User: The target is a CATRA-Associated Small Protein domain-containing protein from Streptomyces, possibly just one domain of it: MDLGEAPGSGPVDDDEWSQLRATAVAVMSELKLRELSAQRWSSAAGVLGRLADATASADLAVMTAVIDDLRLLTVIRVKHVDKQPAPREVQERLDVLIASLNARGREPRAAAGPPGGG

The starting design is a 94-residue minibinder: SDDSVTSAELDYLERERRRAQRAGNNSLTVAIEVLIEAADTVNASDEEDDLEEVLTALELLEPILQRKGFFRFLPLVRRIMRIVRRKLRRARAQ

Predicted starting complex, target first:
């Protein structure tokens, strides 16, 4: 229930960005567990590059779009095609990006949410 | 007629996939690929597990298409979902 969430606690960008970071981490963690076609993993590498750029710029709209692109890549295919775990390069990028987003959750970046800021 | 995705619908999706690919719209290209895979599965399988996976995929795809503004594909997504639900009801009646 979003009622009681602090609607006036801080800038809307800080709350939305924190939620998008958590969502991106969750989607990437799920992606690490999936088996996809080689073509889908190639597409994932491109999307992860865009995620890195969105993270560096803290761009809410691009992060939202990237999360949707990642979700599209994880959609289960029912036909019998050779599926594989993420190639090593993609696994490494996922690990780096997950760690980066988790570290940013601990650092002040947009001066979000000082206690008692009113 | 309502038990399958038609060859005309599949031809349309393939043309739109190619158009999106040439335009460099990678998210739309993947979305259409998902839709083609769903349609092919619906046409090829009556198995409950396959149909449940297709329905789950389409339920994820529909709001993504809405957020990205790819509204022209929503009627077909919804038509395929109706076919899947009808086929699921038949599979479960056994």
């Amino acid at each position: 229930m979003d009622l009681g969430e602090a609607p006036g606690s801080g800038p809307v960008d800080d709350d939305e960005w924190s939620q998008l970071r958590a969502t991106a981490v969750a989607v990437m963690s799920e992606l690490k567990l999936r088996e996809l076609s080689a073509q889908r993993w190639s597409s994932a590498a491109g999307v992860l590059g865009r995620l890195a750029d969105a993270t560096a710029s803290a761009d809410l709209a691009v992060m939202t779009a990237v999360i949707d692109d990642l979700r599209l890549l994880t959609v289960i295919r029912v036909k019998h095609v050779d599926k594989q775990p993420a190639p090593r390069e993609v696994q490494e990028r996922l690990d780096v990006l997950i760690a980066s987003l988790n570290a940013r959750g601990r650092e002040p970046r947009a001066a979000a949410g000082p206690p008692g800021g009113g | 007629s309502d038990d399958s995705v038609t060859s005309a619908e599949l031809d349309y999706l393939e043309r739109e996939r190619r158009r999106a690919q040439r335009a460099g719209n990678n998210s739309l290209t993947v979305a259409i690929e998902v839709l083609i895979e769903a349609a092919d599965t619906v046409n090829a399988s009556d198995e409950e597990d396959d149909l449940e996976e297709v329905l789950t995929a389409l339920e994820l795809l529909e709001p993504i298409l809405q957020r990205k503004g790819f509204f022209r594909f929503l009627p077909l997504v919804r038509r395929i979902m109706r076919i899947v639900r009808r086929k699921l009801r038949r599979a479960r009646a056994q």

How does it sit on the target?

Expert: Every structure and binding effect here is computed rather than measured. The binder docks through helices 2 and 3. Its Val30, Val34, Thr41, Ala57, Leu60 and Ile64 cover a largely hydrophobic strip running from the target's helical Leu72 and Leu73 to loop residues Val75 and Val78. Binder Glu53 rests against target Ile76. Around the edges, binder Glu37, Arg67 and Lys68 form salt bridges with target Arg40, Asp68 and Asp69, respectively.

User: With P63A, is binding to the target tightened or loosened?

Expert: Tightened, by the look of the prediction. Neither residue at this helix 3 position keeps contact with the target, but binder Ser27 gains a hydrogen bond to target Asp69, and binder Leu60 now meets target Leu72. Proline disrupts helical hydrogen bonding, so alanine may let the helix seat better. This becomes the current lead.

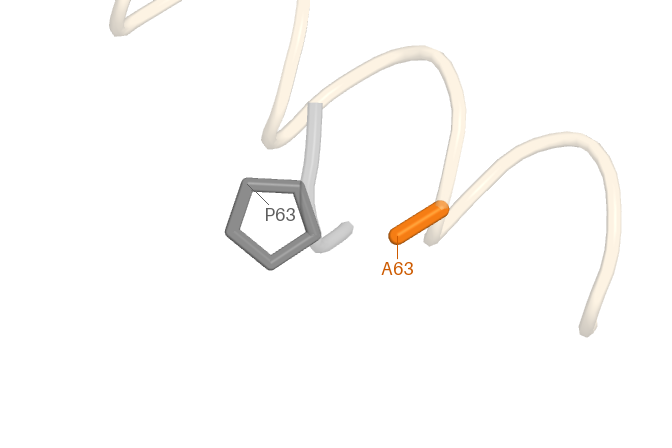
P63A, with no target residue near enough to draw; close-ups show old side chains in gray, new ones in orange and target residues in blue. Dashes in these pictures mark polar contacts in a single prediction; some don't hold up in repeat predictions, and the text doesn't count them.

User: Is the D40E/Q66I variant an improvement or a regression over the current lead?

Expert: A predicted improvement, and both edits carry forward. Binder positions 40, in helix 2, and 66, in helix 3, have no lasting target contact before or after. Glutamate suits helices better than aspartate, which might help, but neither edit can be credited separately.

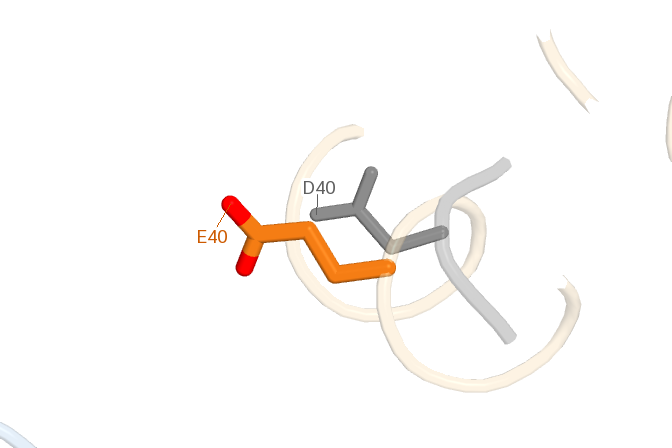
D40E, with no target residue within drawing range.

User: Can you tell me whether E53D damages the interface?

Expert: No, it likely benefits binding, and it joins the current lead. In helix 3, Glu53 touched target Ile76 and Arg77, formed a salt bridge with Arg77, and hydrogen-bonded to the backbone of Arg77 and Val78. Asp53 keeps only the Ile76 contact and the Arg77 backbone bond. Those losses don't explain a gain, though a shorter side chain may fit the loop more comfortably.

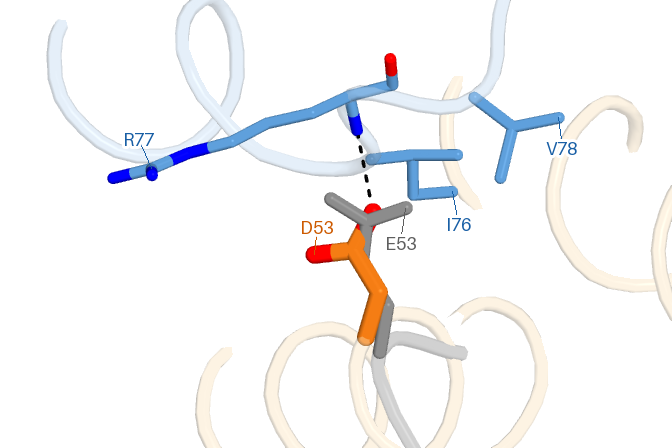
E53D beside target Ile76, Arg77 and Val78.

User: Does D53K tighten or loosen binding?

Expert: It loosens it greatly in the prediction. Lysine loses hold of target Ile76 and Arg77, and binder Asn26 loses its hydrogen bonds to target Ser43, Val47 and Arg50. A long, positive side chain probably suits neither the backbone bond nor the neighboring arginine. Asp53 stays.

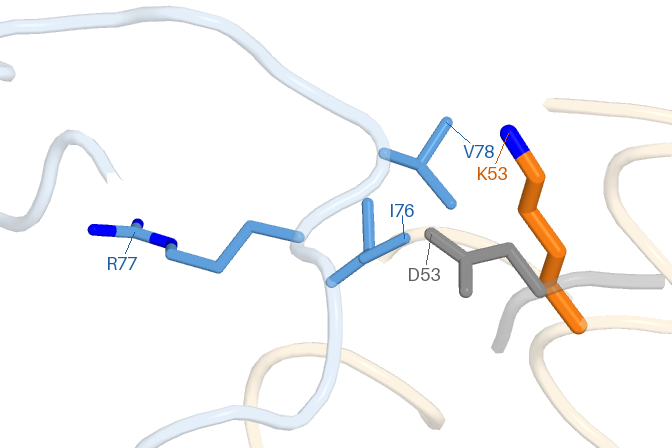
D53K with target Ile76, Arg77 and Val78.

User: Is L60V an improvement or a regression?

Expert: Neither; it is predicted to perform on par. This helix 3 position trades contact with target Arg71 and Leu72 for Val75, while binder Asp53 picks up target Val78. The hydrophobic strip seems to accommodate either side chain. The current lead keeps leucine.

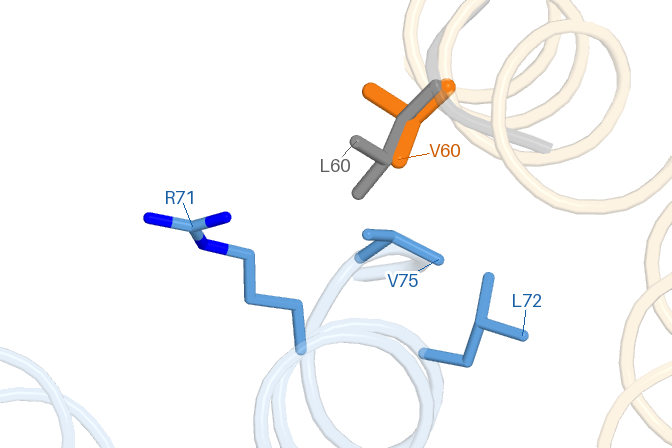
L60V among target Arg71, Leu72 and Val75.

User: Does S27F/E37K damage the interface?

Expert: Yes, binding likely suffers badly, so neither helix 2 edit is kept. Phe27 swaps serine's hydrogen bond to target Asp69 for contact with Leu72. Lys37 loses glutamate's salt bridges to target Arg40 and Lys83, along with its Ile76 contact. Reversing the charge between basic residues is a plausible cause, but this design doesn't separate the edits.

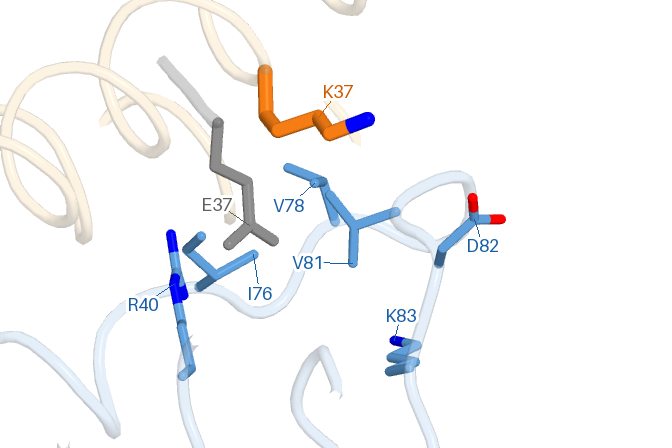
E37K with target Arg40, Ile76, Lys83 and nearby residues.

User: With R17K, is binding tightened or loosened?

Expert: Seemingly neither, as modelled. From helix 1, lysine lies against target Gln39 and hydrogen-bonds to it just as arginine does, so either long hydrogen-bond donor appears adequate. Arg17 remains.

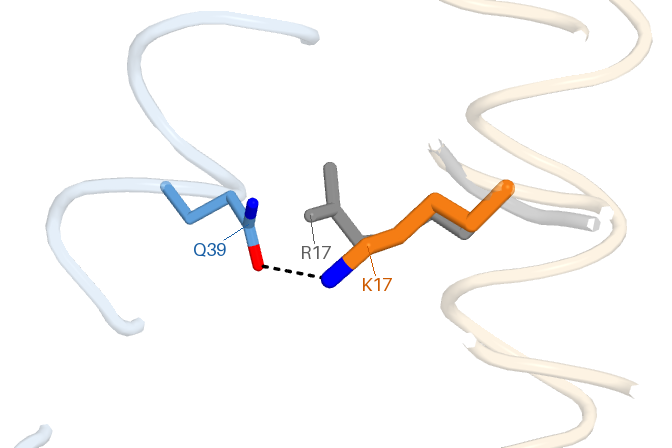
R17K next to target Gln39.

User: Is V30M a step up or down from the current lead?

Expert: A large step down, computationally. Val30, in helix 2, nestles against target Leu72 and Leu73. Methionine keeps those and also reaches Ser43, Val47 and Asp69, but binder Asn26 loses its contacts with target Gly46, Val47 and Arg50. The longer side chain may crowd its neighbor out, so valine stays.

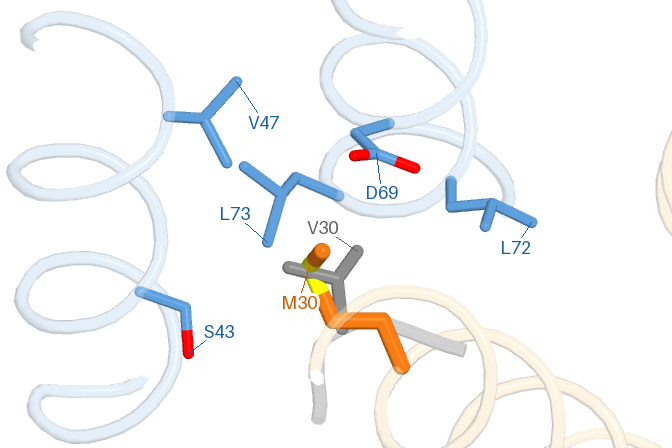
V30M amid target Ser43, Val47, Asp69, Leu72 and Leu73.

User: Would A38L harm the interface?

Expert: Yes, binding is expected to suffer severely. Ala38, in helix 2, only grazes target Ile76, and leucine makes no lasting contact. Binder Arg17 also lets go of target Gln39, and binder Asn26 loses its bond to target Ser43. The extra bulk may shift how the helices sit. Alanine is retained.

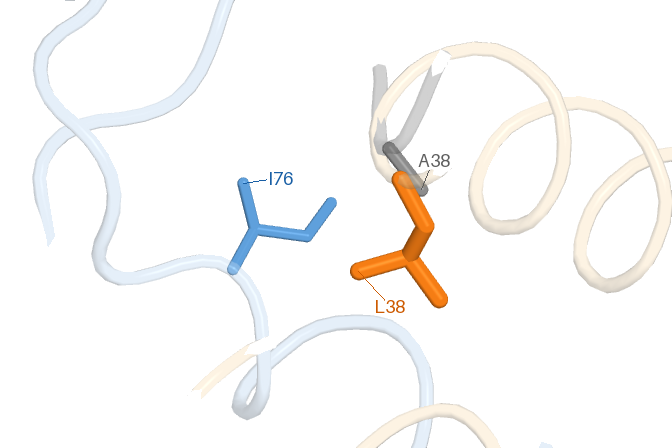
A38L near target Ile76.

User: Does T29I make binding tighter or looser?

Expert: Neither, going by the prediction. Threonine and isoleucine both just brush target Ser43 from helix 2, so this position seems too peripheral for the lost hydroxyl to matter. The current lead is unchanged.

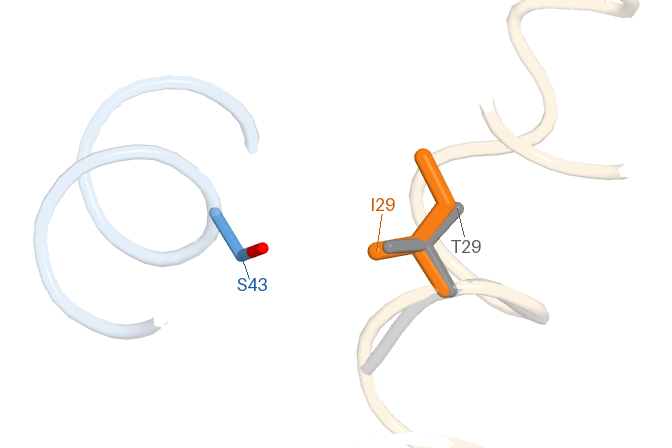
T29I alongside target Ser43.

User: Is A38D/L61I an improvement or a regression?

Expert: A large predicted regression, and both edits are dropped. Asp38 loses alanine's faint touch on target Ile76. In helix 3, Leu61 sat against target Leu72, which isoleucine scarcely reaches. Binder Arg17 and Asn26 lose the same contacts as with A38L, hinting that position 38 needs to stay small, although either edit could be responsible.

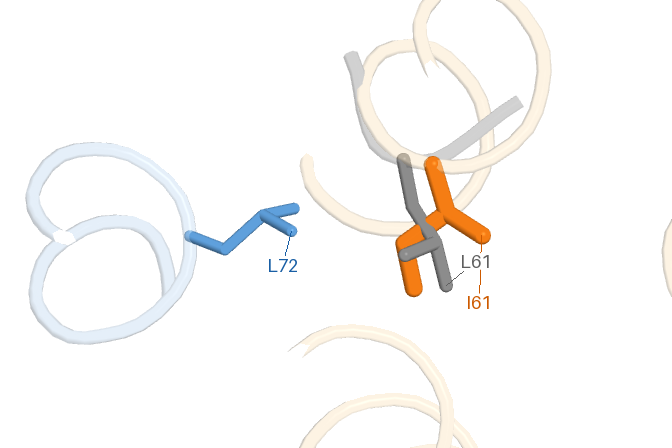
L61I facing target Leu72.

User: Can you tell me whether S27G/R67K damages the interface?

Expert: No, binding likely holds, though the current lead stays as it is. Gly27 gives up the hydrogen bond to target Asp69, while Lys67, in helix 3, preserves the salt bridge to target Asp68. Binder Asn26 loses its bonds to the target's Ser43 and Val47 backbone here too, so those losses need not signal a worse design.

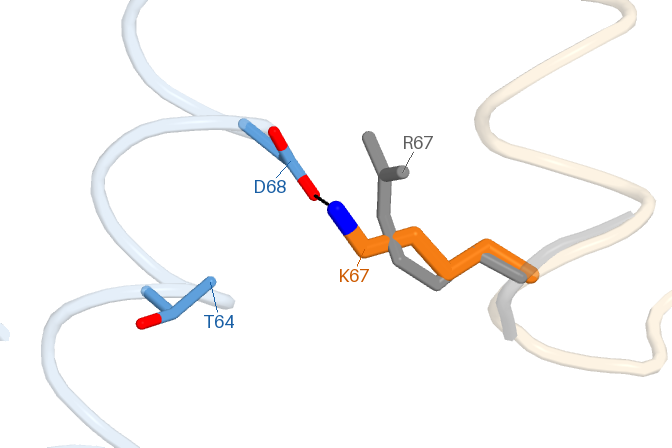
R67K with target Thr64 and Asp68.

User: With T41Y, is binding tightened or loosened?

Expert: Sharply loosened, by the look of the model. Both residues reach target Val78 from helix 2, but with tyrosine, binder Asp50 comes away from Val78 and binder Leu60 slips from target Arg71 to Val75. The ring may be too bulky beside this loop. Threonine stays.

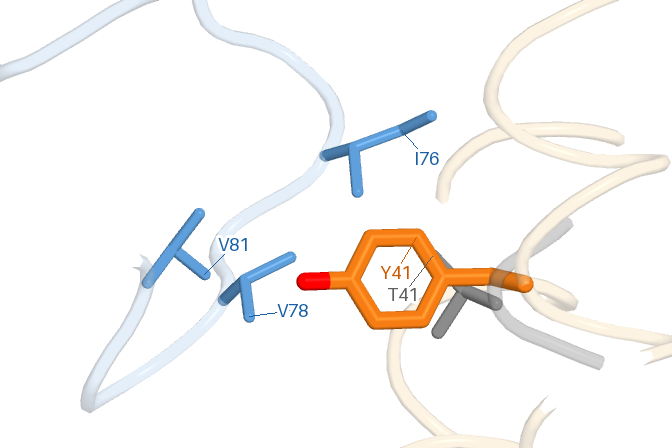
T41Y by target Ile76, Val78 and Val81.

User: Is D53N better or worse than the current lead?

Expert: Neither; the two are computed to be about level, and aspartate is kept. Asparagine preserves the contact with target Ile76 and the Arg77 backbone bond, and adds a bond to the Val75 backbone. Taken with glutamate and lysine, this suggests that a short, hydrogen-bonding side chain matters more here than negative charge.

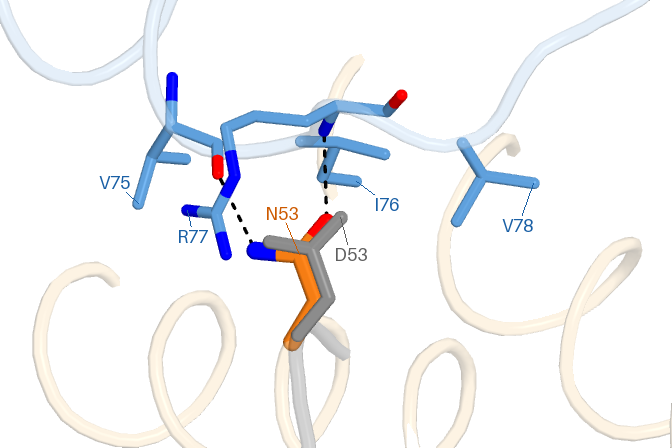
D53N along target Val75, Ile76, Arg77 and Val78.

User: Does D50R hurt the interface?

Expert: Yes, binding likely suffers a great deal. Asp50, in helix 3, leans on target Val78, whereas arginine finds no stable partner, and binder Asp53 loses target Ile76. A long cation may be unwelcome along a loop that already carries Arg77 and Lys79. The edit is discarded.

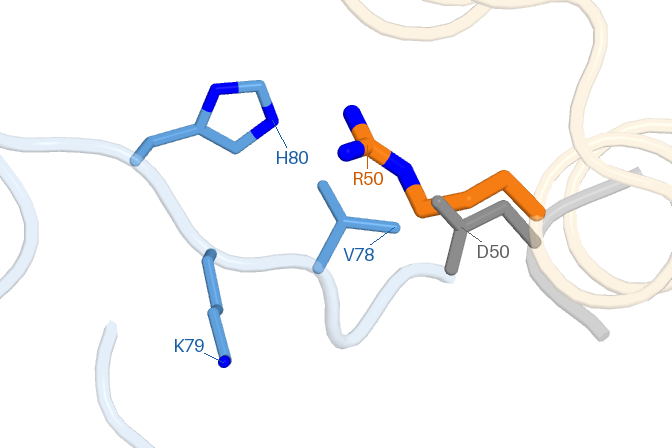
D50R near target Val78, Lys79 and His80.

User: Does E37F tighten or loosen binding?

Expert: It loosens it markedly, according to the prediction, so glutamate stays. Phenylalanine still touches target Ile76 but cannot form the salt bridges to Arg40 and Lys83. Binder Glu33 pairs with target Arg40 instead, apparently without making up the loss. As with the design carrying Lys37, this points to a need for the acid.

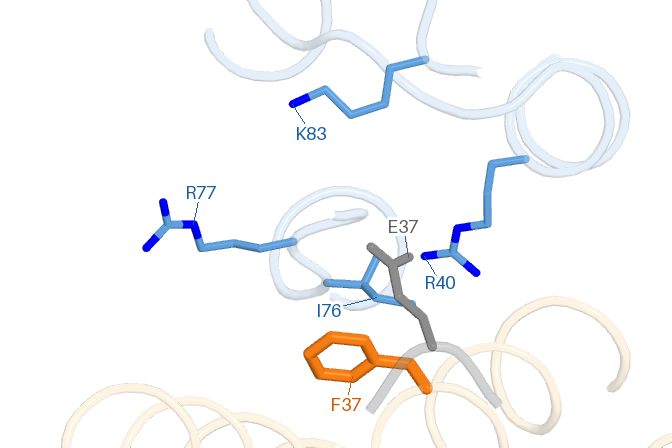
E37F among target Arg40, Ile76, Arg77 and Lys83.

User: Which design comes out best overall?

Expert: The one carrying D40E/E53D/P63A/Q66I, which is predicted to bind far better than the start, with a confidently modelled interface: SDDSVTSAELDYLERERRRAQRAGNNSLTVAIEVLIEAAETVNASDEEDDLEDVLTALELLEAILIRKGFFRFLPLVRRIMRIVRRKLRRARAQ

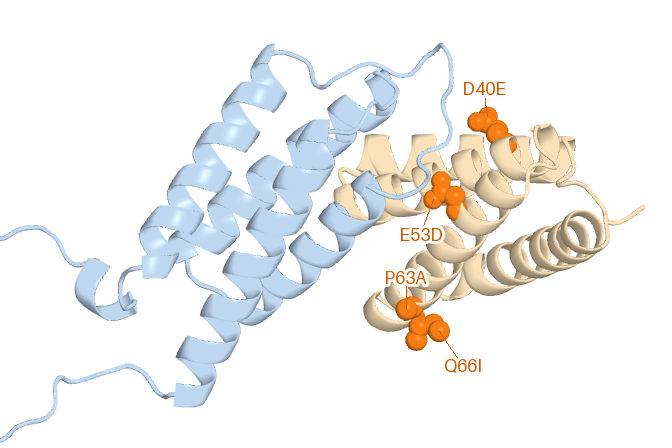
The whole final complex, with the target in pale blue, the binder in pale orange and side chains that differ from the start as orange spheres.

User: What does this target want from a binder?

Expert: The predictions favor an aliphatic face, made of binder Val30, Val34, Ala57, Leu60, Leu61 and Ile64, over the target's strip from Leu72 to Ile76. Valine also serves at binder position 60.

Around that face, they favor an acid at binder position 37 for target Arg40 and Lys83, and a short aspartate or asparagine at 53 for the loop backbone, with binder Thr41 and Asp50 against target Val78. Arginine or lysine suits binder positions 17 and 67, facing target Gln39 and Asp68. Binder Asn26 and Lys68 complete the polar rim.

They disfavor extra bulk at binder positions 30, 38 and 41, long positive side chains at 50 and 53, losing the acid at 37, and proline at 63 within helix 3.